Antibody variants against a BrnT family toxin

The target is a BrnT family toxin: MGGVALVRLPVAYKWNRTYTLRMRIEWDQRKNRANVRKHQLDFADAWKVFLRPLLVALDERSGLEFPEDRLIGIGMLDETRNVVIVFTELNEDVIRVISLRKALAHERERYQEAFRDEFGSV

The starting antibody Fv, with VH and VL each numbered sequentially: VH: QVQLVQSGAEVKKPGASVKVSCKAFGYTSLLFSIHWVRQAPGQGLEWVGWILMMFGVTNYAQKFQGRVTMTRDTSISTAYMELSRLRSDDTAVYYCARRKGGTNALAIWGQGTMVTVSS VL: DIQMTQSPSSVSASVGDRVTIACRASESISNYLNWYQQRPGKAPQLLIYAASSLQSGVPSRFSGSGSGTDFTLTINSLQPEDFATYYCQQSRSFPKTFGGGTKLEIK

Modelled complex:
């Protein structure tokens, strides 16, 4: 049994100028409960990460530790909380969240550097 | 109908670059990926790379690393593959393809773009 | 990278024949093996995904089997439109490599 959230993505600074993306976010509730215990972050809030600039890469463990192509992102849960999110696309408009945790110092630095390079300031 | 339409054939000289486009029709979201696969005349299929449209994340086969760049313009649902420092053995039909939802199998293919590199 | 080896590279057969094409992966890919058909001058078309699942619209004379490293595509009762080239592809990990192809020709 898992949770589902429906969200319209705003125009992202990097990816969109002119339209709103529609996307659903799903998760396995057992994994979410474990994530809340371990990291004090709830997958139900994960949609907020996609509303802000998100630095995304292919998770290098894809095909090795798990069969699906997983993505790893460094982003912001809100104005202050820098987080790492692991997720996969299930189909054209559904994302499954796998992990959500606070970013480590080097991850925050990577995000800040990438943000400055892409946006020039603030 | 979901479909992928590619740009027209190209003739290039060695050392030049080529940029092939792939426009997606019939999609309601940009949360999908485009694979690029090429086929030299009389030869088999060769995976070149992949781009996730929404985020611009890419992965390239090692053979093409440093010469291929995959980009996209989300406002027109179009992916691009640019191959630089062209050689005669880059002569091929270049396909874009999209996976079937729920699998990594390539269910939807563009019509192909012939790129001819001649001296 | 995972290497995919197809055999035979070509086969001659008659309408009505049964043909079997083999594909071997250099390491286990579980069931993440896909089969494509390519008719002359056309883009490839997906036939089978997940080793044995038939793509929508593909005739039931096509079947796939195997898991791990060894896989088979079988075509029962060949039809004239089946004379084409067939490719396997592993889709477990990047790069998503293809086999060398098997050309099926009319005898």
């Amino acid at each position: 049994m898992g949770g589902v959230a429906l969200v319209r993505l705003p125009v992202a600074y990097k990816w969109n100028r002119t339209y709103t993306l529609r996307m659903r976010i799903e998760w396995d509730q057992r994994k979410n409960r474990a994530n809340v215990r371990k990291h004090q972050l709830d997958f139900a809030d994960a949609w907020k990460v996609f509303l802000r600039p998100l630095l995304v890469a292919l998770d290098e463990r894809s095909g090795l530790e798990f069969p699906e192509d997983r993505l790893i992102g460094i982003g912001m849960l809100d104005e202050t909380r820098n987080v790492v999110i692991v997720f996969t696309e299930l189909n054209e408009d559904v994302i499954r969240v796998i992990s959500l945790r606070k970013a480590l110092a080097h991850e925050r630095e990577r995000y800040q550097e990438a943000f400055r390079d892409e946006f020039g300031s603030v | 109908q979901v479909q992928l339409v590619q740009s027209g054939a190209e003739v290039k000289k060695p050392g030049a670059s080529v940029k092939v486009s792939c426009k997606a029709f019939g999609y309601t979201s940009l949360l999908f990926s485009i694979h690029w696969v090429r086929q030299a005349p009389g030869q088999g299929l060769e995976w070149v790379g992949w781009i996730l449209m929404m985020f611009g994340v890419t992965n390239y086969a090692q053979k093409f690393q440093g010469r291929v760049t995959m980009t996209r313009d989300t406002s027109i649902s179009t992916a691009y593959m640019e191959l630089s420092r062209l050689r005669s053995d880059d002569t091929a039909v270049y396909y874009c393809a999209r996976r079937k939802g729920g699998t990594n199998a390539l269910a939807i293919w563009g019509q192909g773009t012939m790129v001819t590199v001649s001296s | 990278d995972i290497q995919m080896t197809q055999s035979p590279s070509s086969v001659s057969a008659s309408v009505g024949d049964r043909v079997t094409i083999a594909c071997r992966a250099s390491e286990s890919i579980s069931n993440y093996l896909n089969w494509y058909q390519q008719r002359p001058g056309k883009a490839p078309q997906l036939l089978i995904y997940a080793a044995s699942s038939l793509q929508s619209g593909v005739p039931s004379r096509f079947s796939g089997s195997g898991s791990g490293t060894d896989f088979t595509l079988t075509i029962n009762s060949l039809q004239p439109e089946d004379f084409a080239t067939y490719y396997c592809q592993q889709s477990r990990s990047f790069p998503k490599t293809f086999g060398g192809g098997t050309k099926l020709e009319i005898k």

All structures and effects on binding described here come from computational prediction, not from laboratory measurement.

What follows from changing VH Ser29 to Asp, when the serine hydrogen-bonds to the backbone of target Glu92 and rests against Asp93? Predicted binding is reduced. The variant has no reliable pose, but a carboxylate would plausibly be repelled by these two acidic neighbours.

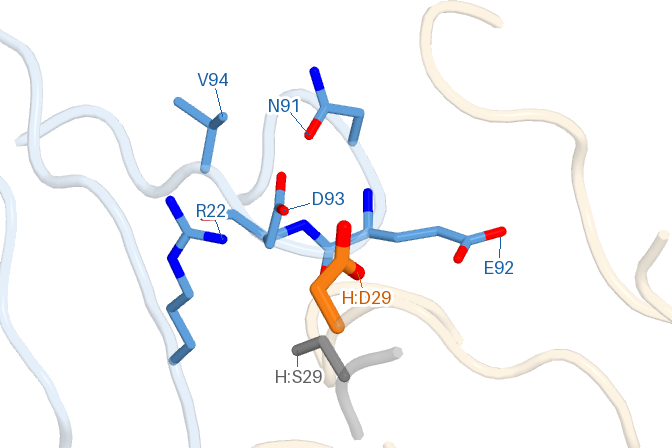
VH Ser29 to Asp, overlaid on the earlier pose near target Glu92 and Asp93, with the old side chain gray, the new one orange and the target's residues blue. Here and below, any dashes link polar atoms that lie close in one sampled model; some don't hold up in repeat predictions, and the text doesn't count them.

VH Leu31 lies against target Glu89 and the stretch from Glu92 to Ile95, so how does Leu31 to Tyr fare? It is predicted to impair binding. The placement of the antibody becomes uncertain, perhaps because the ring is too large for the space leucine fills.

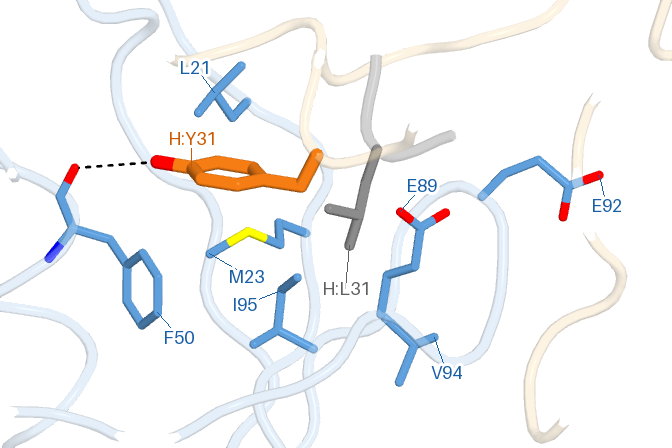
VH Leu31 to Tyr, with target Met23, Glu89, Glu92 and Ile95.

What about VL Lys96 to His, where the lysine forms a salt bridge with target Asp69? The edit is expected to reduce affinity. No dependable complex emerges, though a short, mostly neutral histidine would probably be a poor partner for the aspartate.

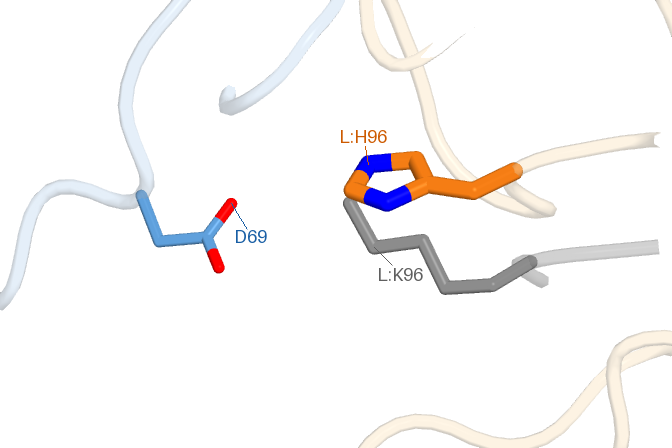
VL Lys96 to His, with target Asp69.

How does VL Lys96 to Arg do at the same salt bridge? Predicted binding is reduced relative to the start. With no trustworthy pose the cause is unclear, but keeping the positive charge appears insufficient in this setting.

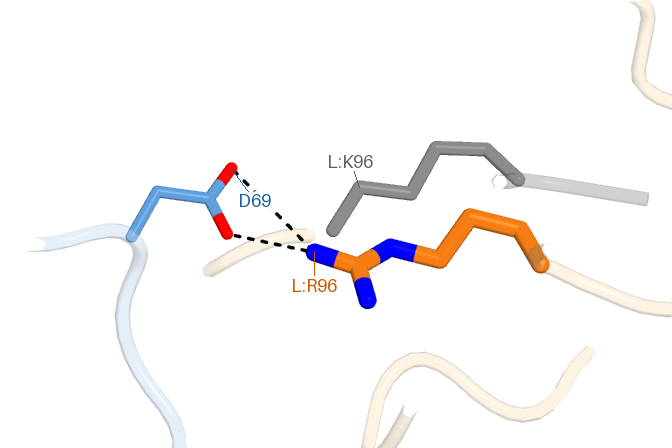
VL Lys96 to Arg, with target Asp69.

VH Tyr27 only grazes target Glu92, so what does Tyr27 to Asn do? Predicted binding is essentially unchanged, and the start remains the best design so far. Asparagine makes the same faint contact, suggesting that neither side chain contributes much.

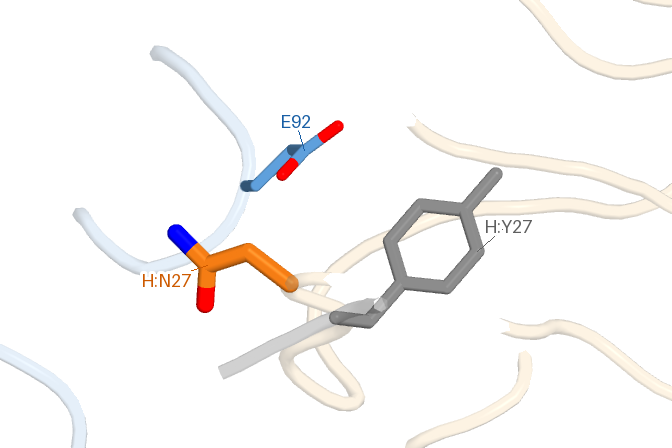
VH Tyr27 to Asn, with target Glu92.

What happens with VL Phe94 to Tyr, which adds a hydroxyl to a ring lying against target Leu58 and Asp69? Predicted binding is improved, making this the best design so far. Tyrosine gives up Leu58 but stays against Asp69 and hydrogen-bonds to it, a likely source of the gain.

The surroundings shift too. VH Asn104 now bonds to the backbone of target Pro67, while VL Arg92 bonds to the backbone of target Leu64 and leans on Pro67. VH Leu52, Val57 and Arg98 lose their packing against target Leu71, Leu58 and Glu92, respectively.

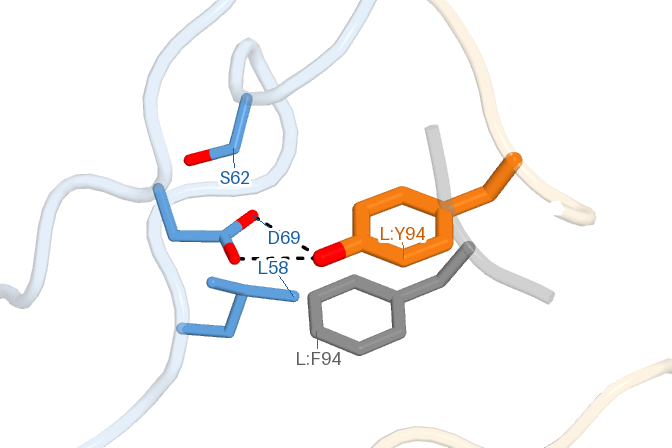
VL Phe94 to Tyr, with target Leu58, Ser62 and Asp69.

With VL Tyr94 in place, VL Lys96 has no consistent target contact, so what does Lys96 to Arg do now? It is expected to enhance affinity and is carried forward. Arginine only brushes target Asp69, while VH Val57 and Arg98 regain their packing and VH Phe55 loses target Phe50. The benefit may therefore be indirect. Since the same edit impairs predicted binding alongside VL Phe94, its value appears to depend on the tyrosine.

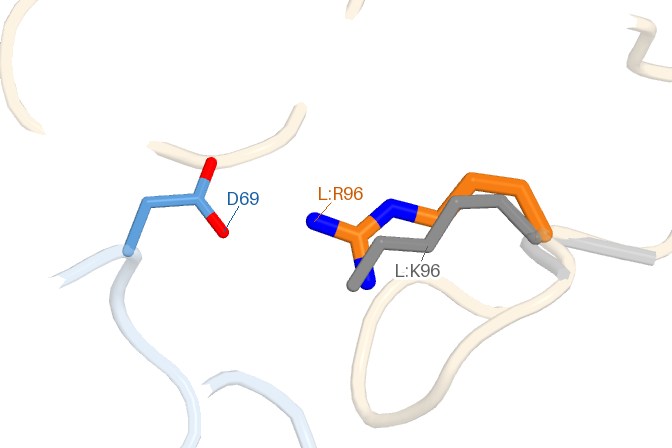
VL Lys96 to Arg in the design carrying VL Tyr94, with target Asp69.

VH Phe55 now sits against target Leu54, Val56 and Phe87, so how does Phe55 to Trp compare? This edit is predicted to improve binding and joins the best design so far. Tryptophan keeps those contacts, reaches target Phe50 and hydrogen-bonds to Glu89, although VH Arg99 loses its salt bridge to that glutamate. The indole seems well suited to a hydrophobic patch with an acidic rim, offering both a broad surface and an NH donor.

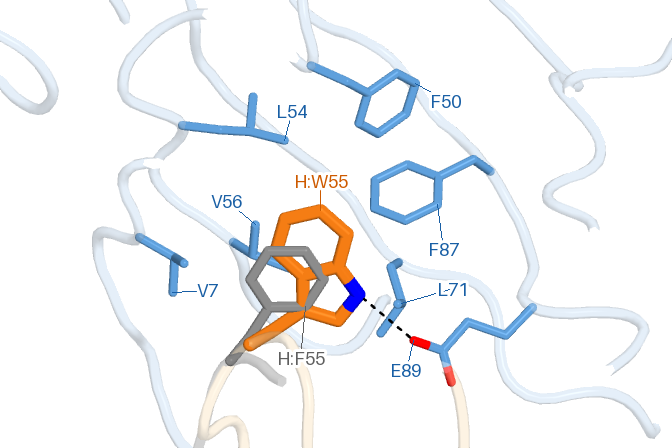
VH Phe55 to Trp, with target Phe50, Leu54, Val56, Phe87 and Glu89.

What is the effect of VL Tyr32 to Ile, given that the tyrosine rests on target Pro67? Predicted binding stays about the same, and tyrosine is retained. Isoleucine also covers Pro67, so a nonpolar surface may be all this contact requires.

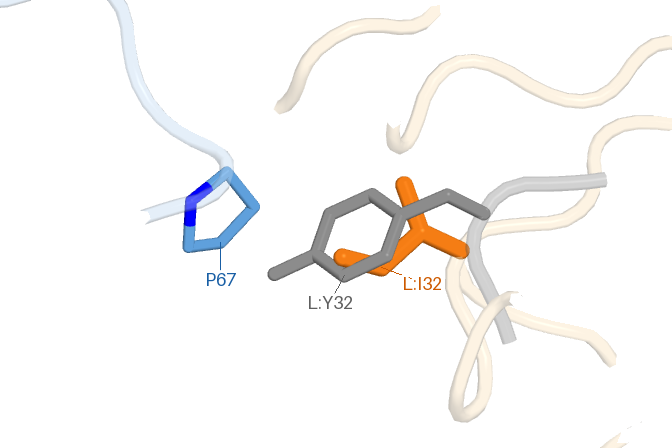
VL Tyr32 to Ile, with target Pro67.

VH Leu31 now touches target Met23, Glu89, Glu92, Asp93 and Ile95, so what comes of Leu31 to Lys? Predicted binding is greatly reduced. Lysine keeps Met23, Glu92 and Asp93 but loses Glu89 and Ile95, and it forms no salt bridge. Despite the surrounding acids, the site appears to reward nonpolar packing over an opposite charge.

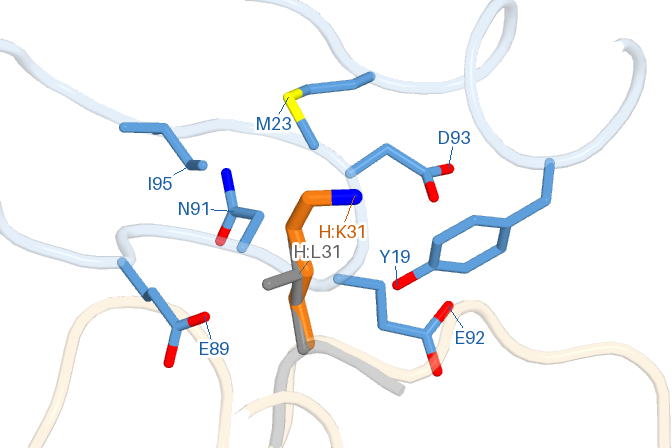
VH Leu31 to Lys, with target Met23, Glu89, Glu92, Asp93 and Ile95.

How does VL Arg92 to Ser turn out, when the arginine hydrogen-bonds to the backbone of target Gly63 and Leu64 and lies against Pro67? It is expected to reduce affinity sharply. Serine makes only glancing contact with Gly63 and Pro67, and new packing between VH Ser29 and target Glu92 does not compensate. The short side chain probably cannot reach far enough to hold this loop.

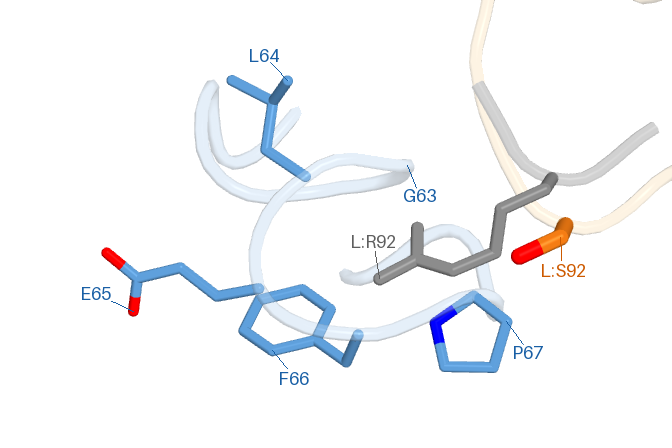
VL Arg92 to Ser, with the target loop from Gly63 to Pro67.

What about VH Trp55 to Arg, where tryptophan covers target Phe50, Leu54, Val56 and Phe87 and bonds to Glu89? The edit is predicted to impair binding severely. The variant cannot be placed reliably, but the likely cost is trading a broad aromatic surface for a charge on a mostly hydrophobic patch.

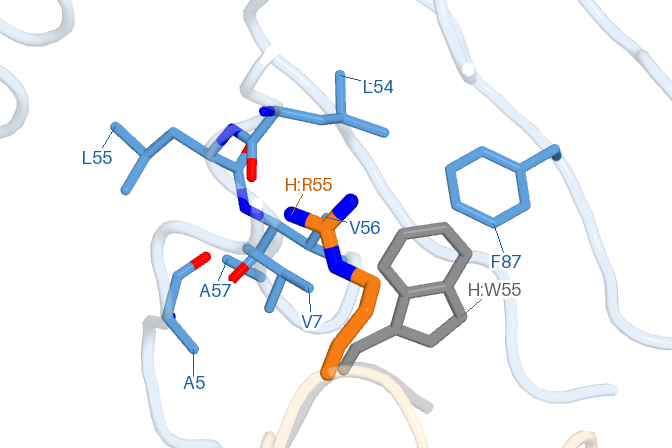
VH Trp55 to Arg, overlaid on the earlier pose near target Leu54, Val56 and Phe87.

What does VH Leu31 to Ile do, given leucine's contacts with target Met23, Glu89, Glu92, Asp93 and Ile95? Expected affinity is about the same, so leucine stays. Isoleucine keeps all but Glu92, and VH Ser29 loses its hydrogen bond to that residue's backbone. An aliphatic side chain of similar size seems to preserve the packing that matters.

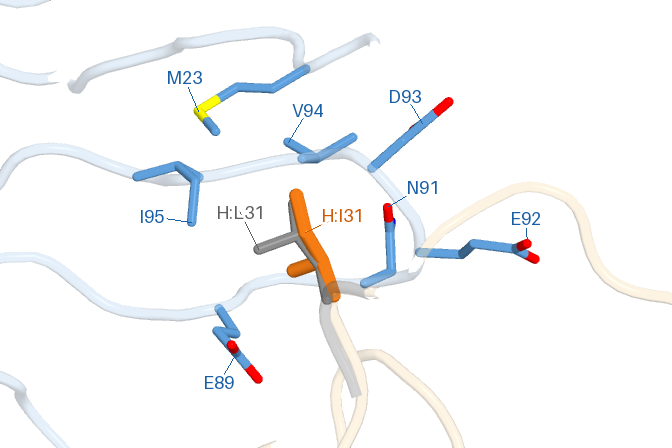
VH Leu31 to Ile, with target Met23, Glu89, Glu92, Asp93 and Ile95.

VL Arg96 makes only slight contact with target Asp69, so what follows from Arg96 to Lys? Predicted binding is reduced, and arginine is kept. Lysine again finds no lasting partner on the target. The preference for arginine thus holds with VH Trp55 present, though the direct contacts do little to explain it.

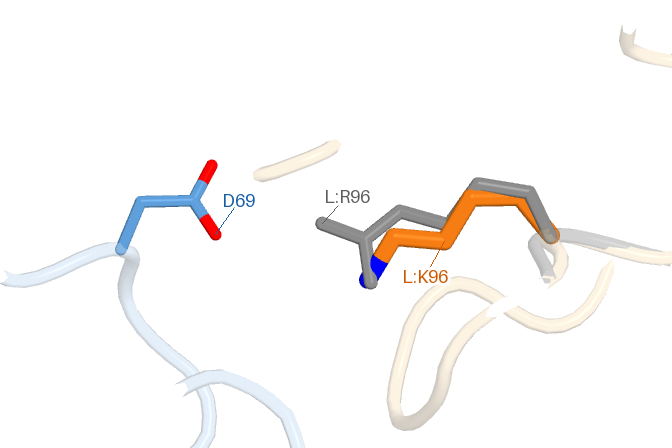
VL Arg96 to Lys, with target Asp69.

How does VH Asn59 to Pro fare, where asparagine sits against target Leu58? A large loss of affinity is predicted. Proline scarcely reaches Leu58, and its rigid ring and missing backbone NH may also distort this part of the antibody.

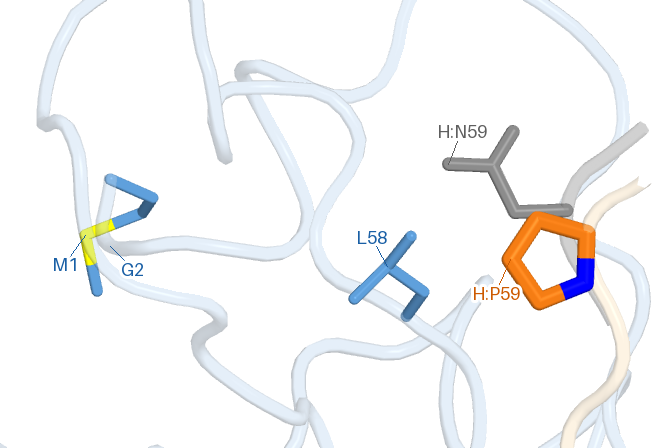
VH Asn59 to Pro, with target Leu58.

The best design overall combines VL Phe94 to Tyr, VL Lys96 to Arg and VH Phe55 to Trp. Its predicted binding is greatly improved over the start, and its interface is modelled with confidence.

Its sequence is: VH: QVQLVQSGAEVKKPGASVKVSCKAFGYTSLLFSIHWVRQAPGQGLEWVGWILMMWGVTNYAQKFQGRVTMTRDTSISTAYMELSRLRSDDTAVYYCARRKGGTNALAIWGQGTMVTVSS VL: DIQMTQSPSSVSASVGDRVTIACRASESISNYLNWYQQRPGKAPQLLIYAASSLQSGVPSRFSGSGSGTDFTLTINSLQPEDFATYYCQQSRSYPRTFGGGTKLEIK

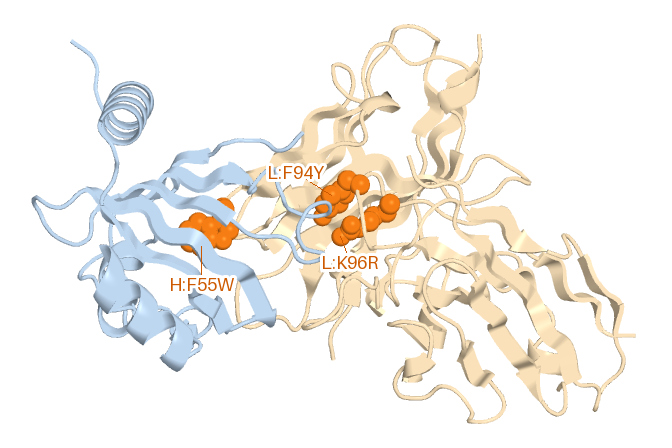
The final complex, with the target pale blue, the antibody pale orange and the side chains that differ from the start as orange spheres.

Against this target, the predictions favor tryptophan at VH 55, covering target Phe50, Leu54, Val56 and Phe87 while donating a hydrogen bond to Glu89. They favor leucine or isoleucine at VH 31, arginine at VL 92 to hold the target loop from Gly63 to Pro67, and tyrosine at VL 94 to bond with target Asp69. Arginine at VL 96 is preferred only in designs with that tyrosine. VH Arg98, Arg99 and Gly102 add polar contacts to target Glu92, Glu89 and Leu90, though no variant tests them. VH 27 tolerates asparagine, and VL 32 tolerates isoleucine.

The predictions disfavor a positive charge at VH 31 or 55, a bulky ring at VH 31, aspartate at VH 29, proline at VH 59, a short side chain at VL 92 and, at least in the starting design, histidine at VL 96.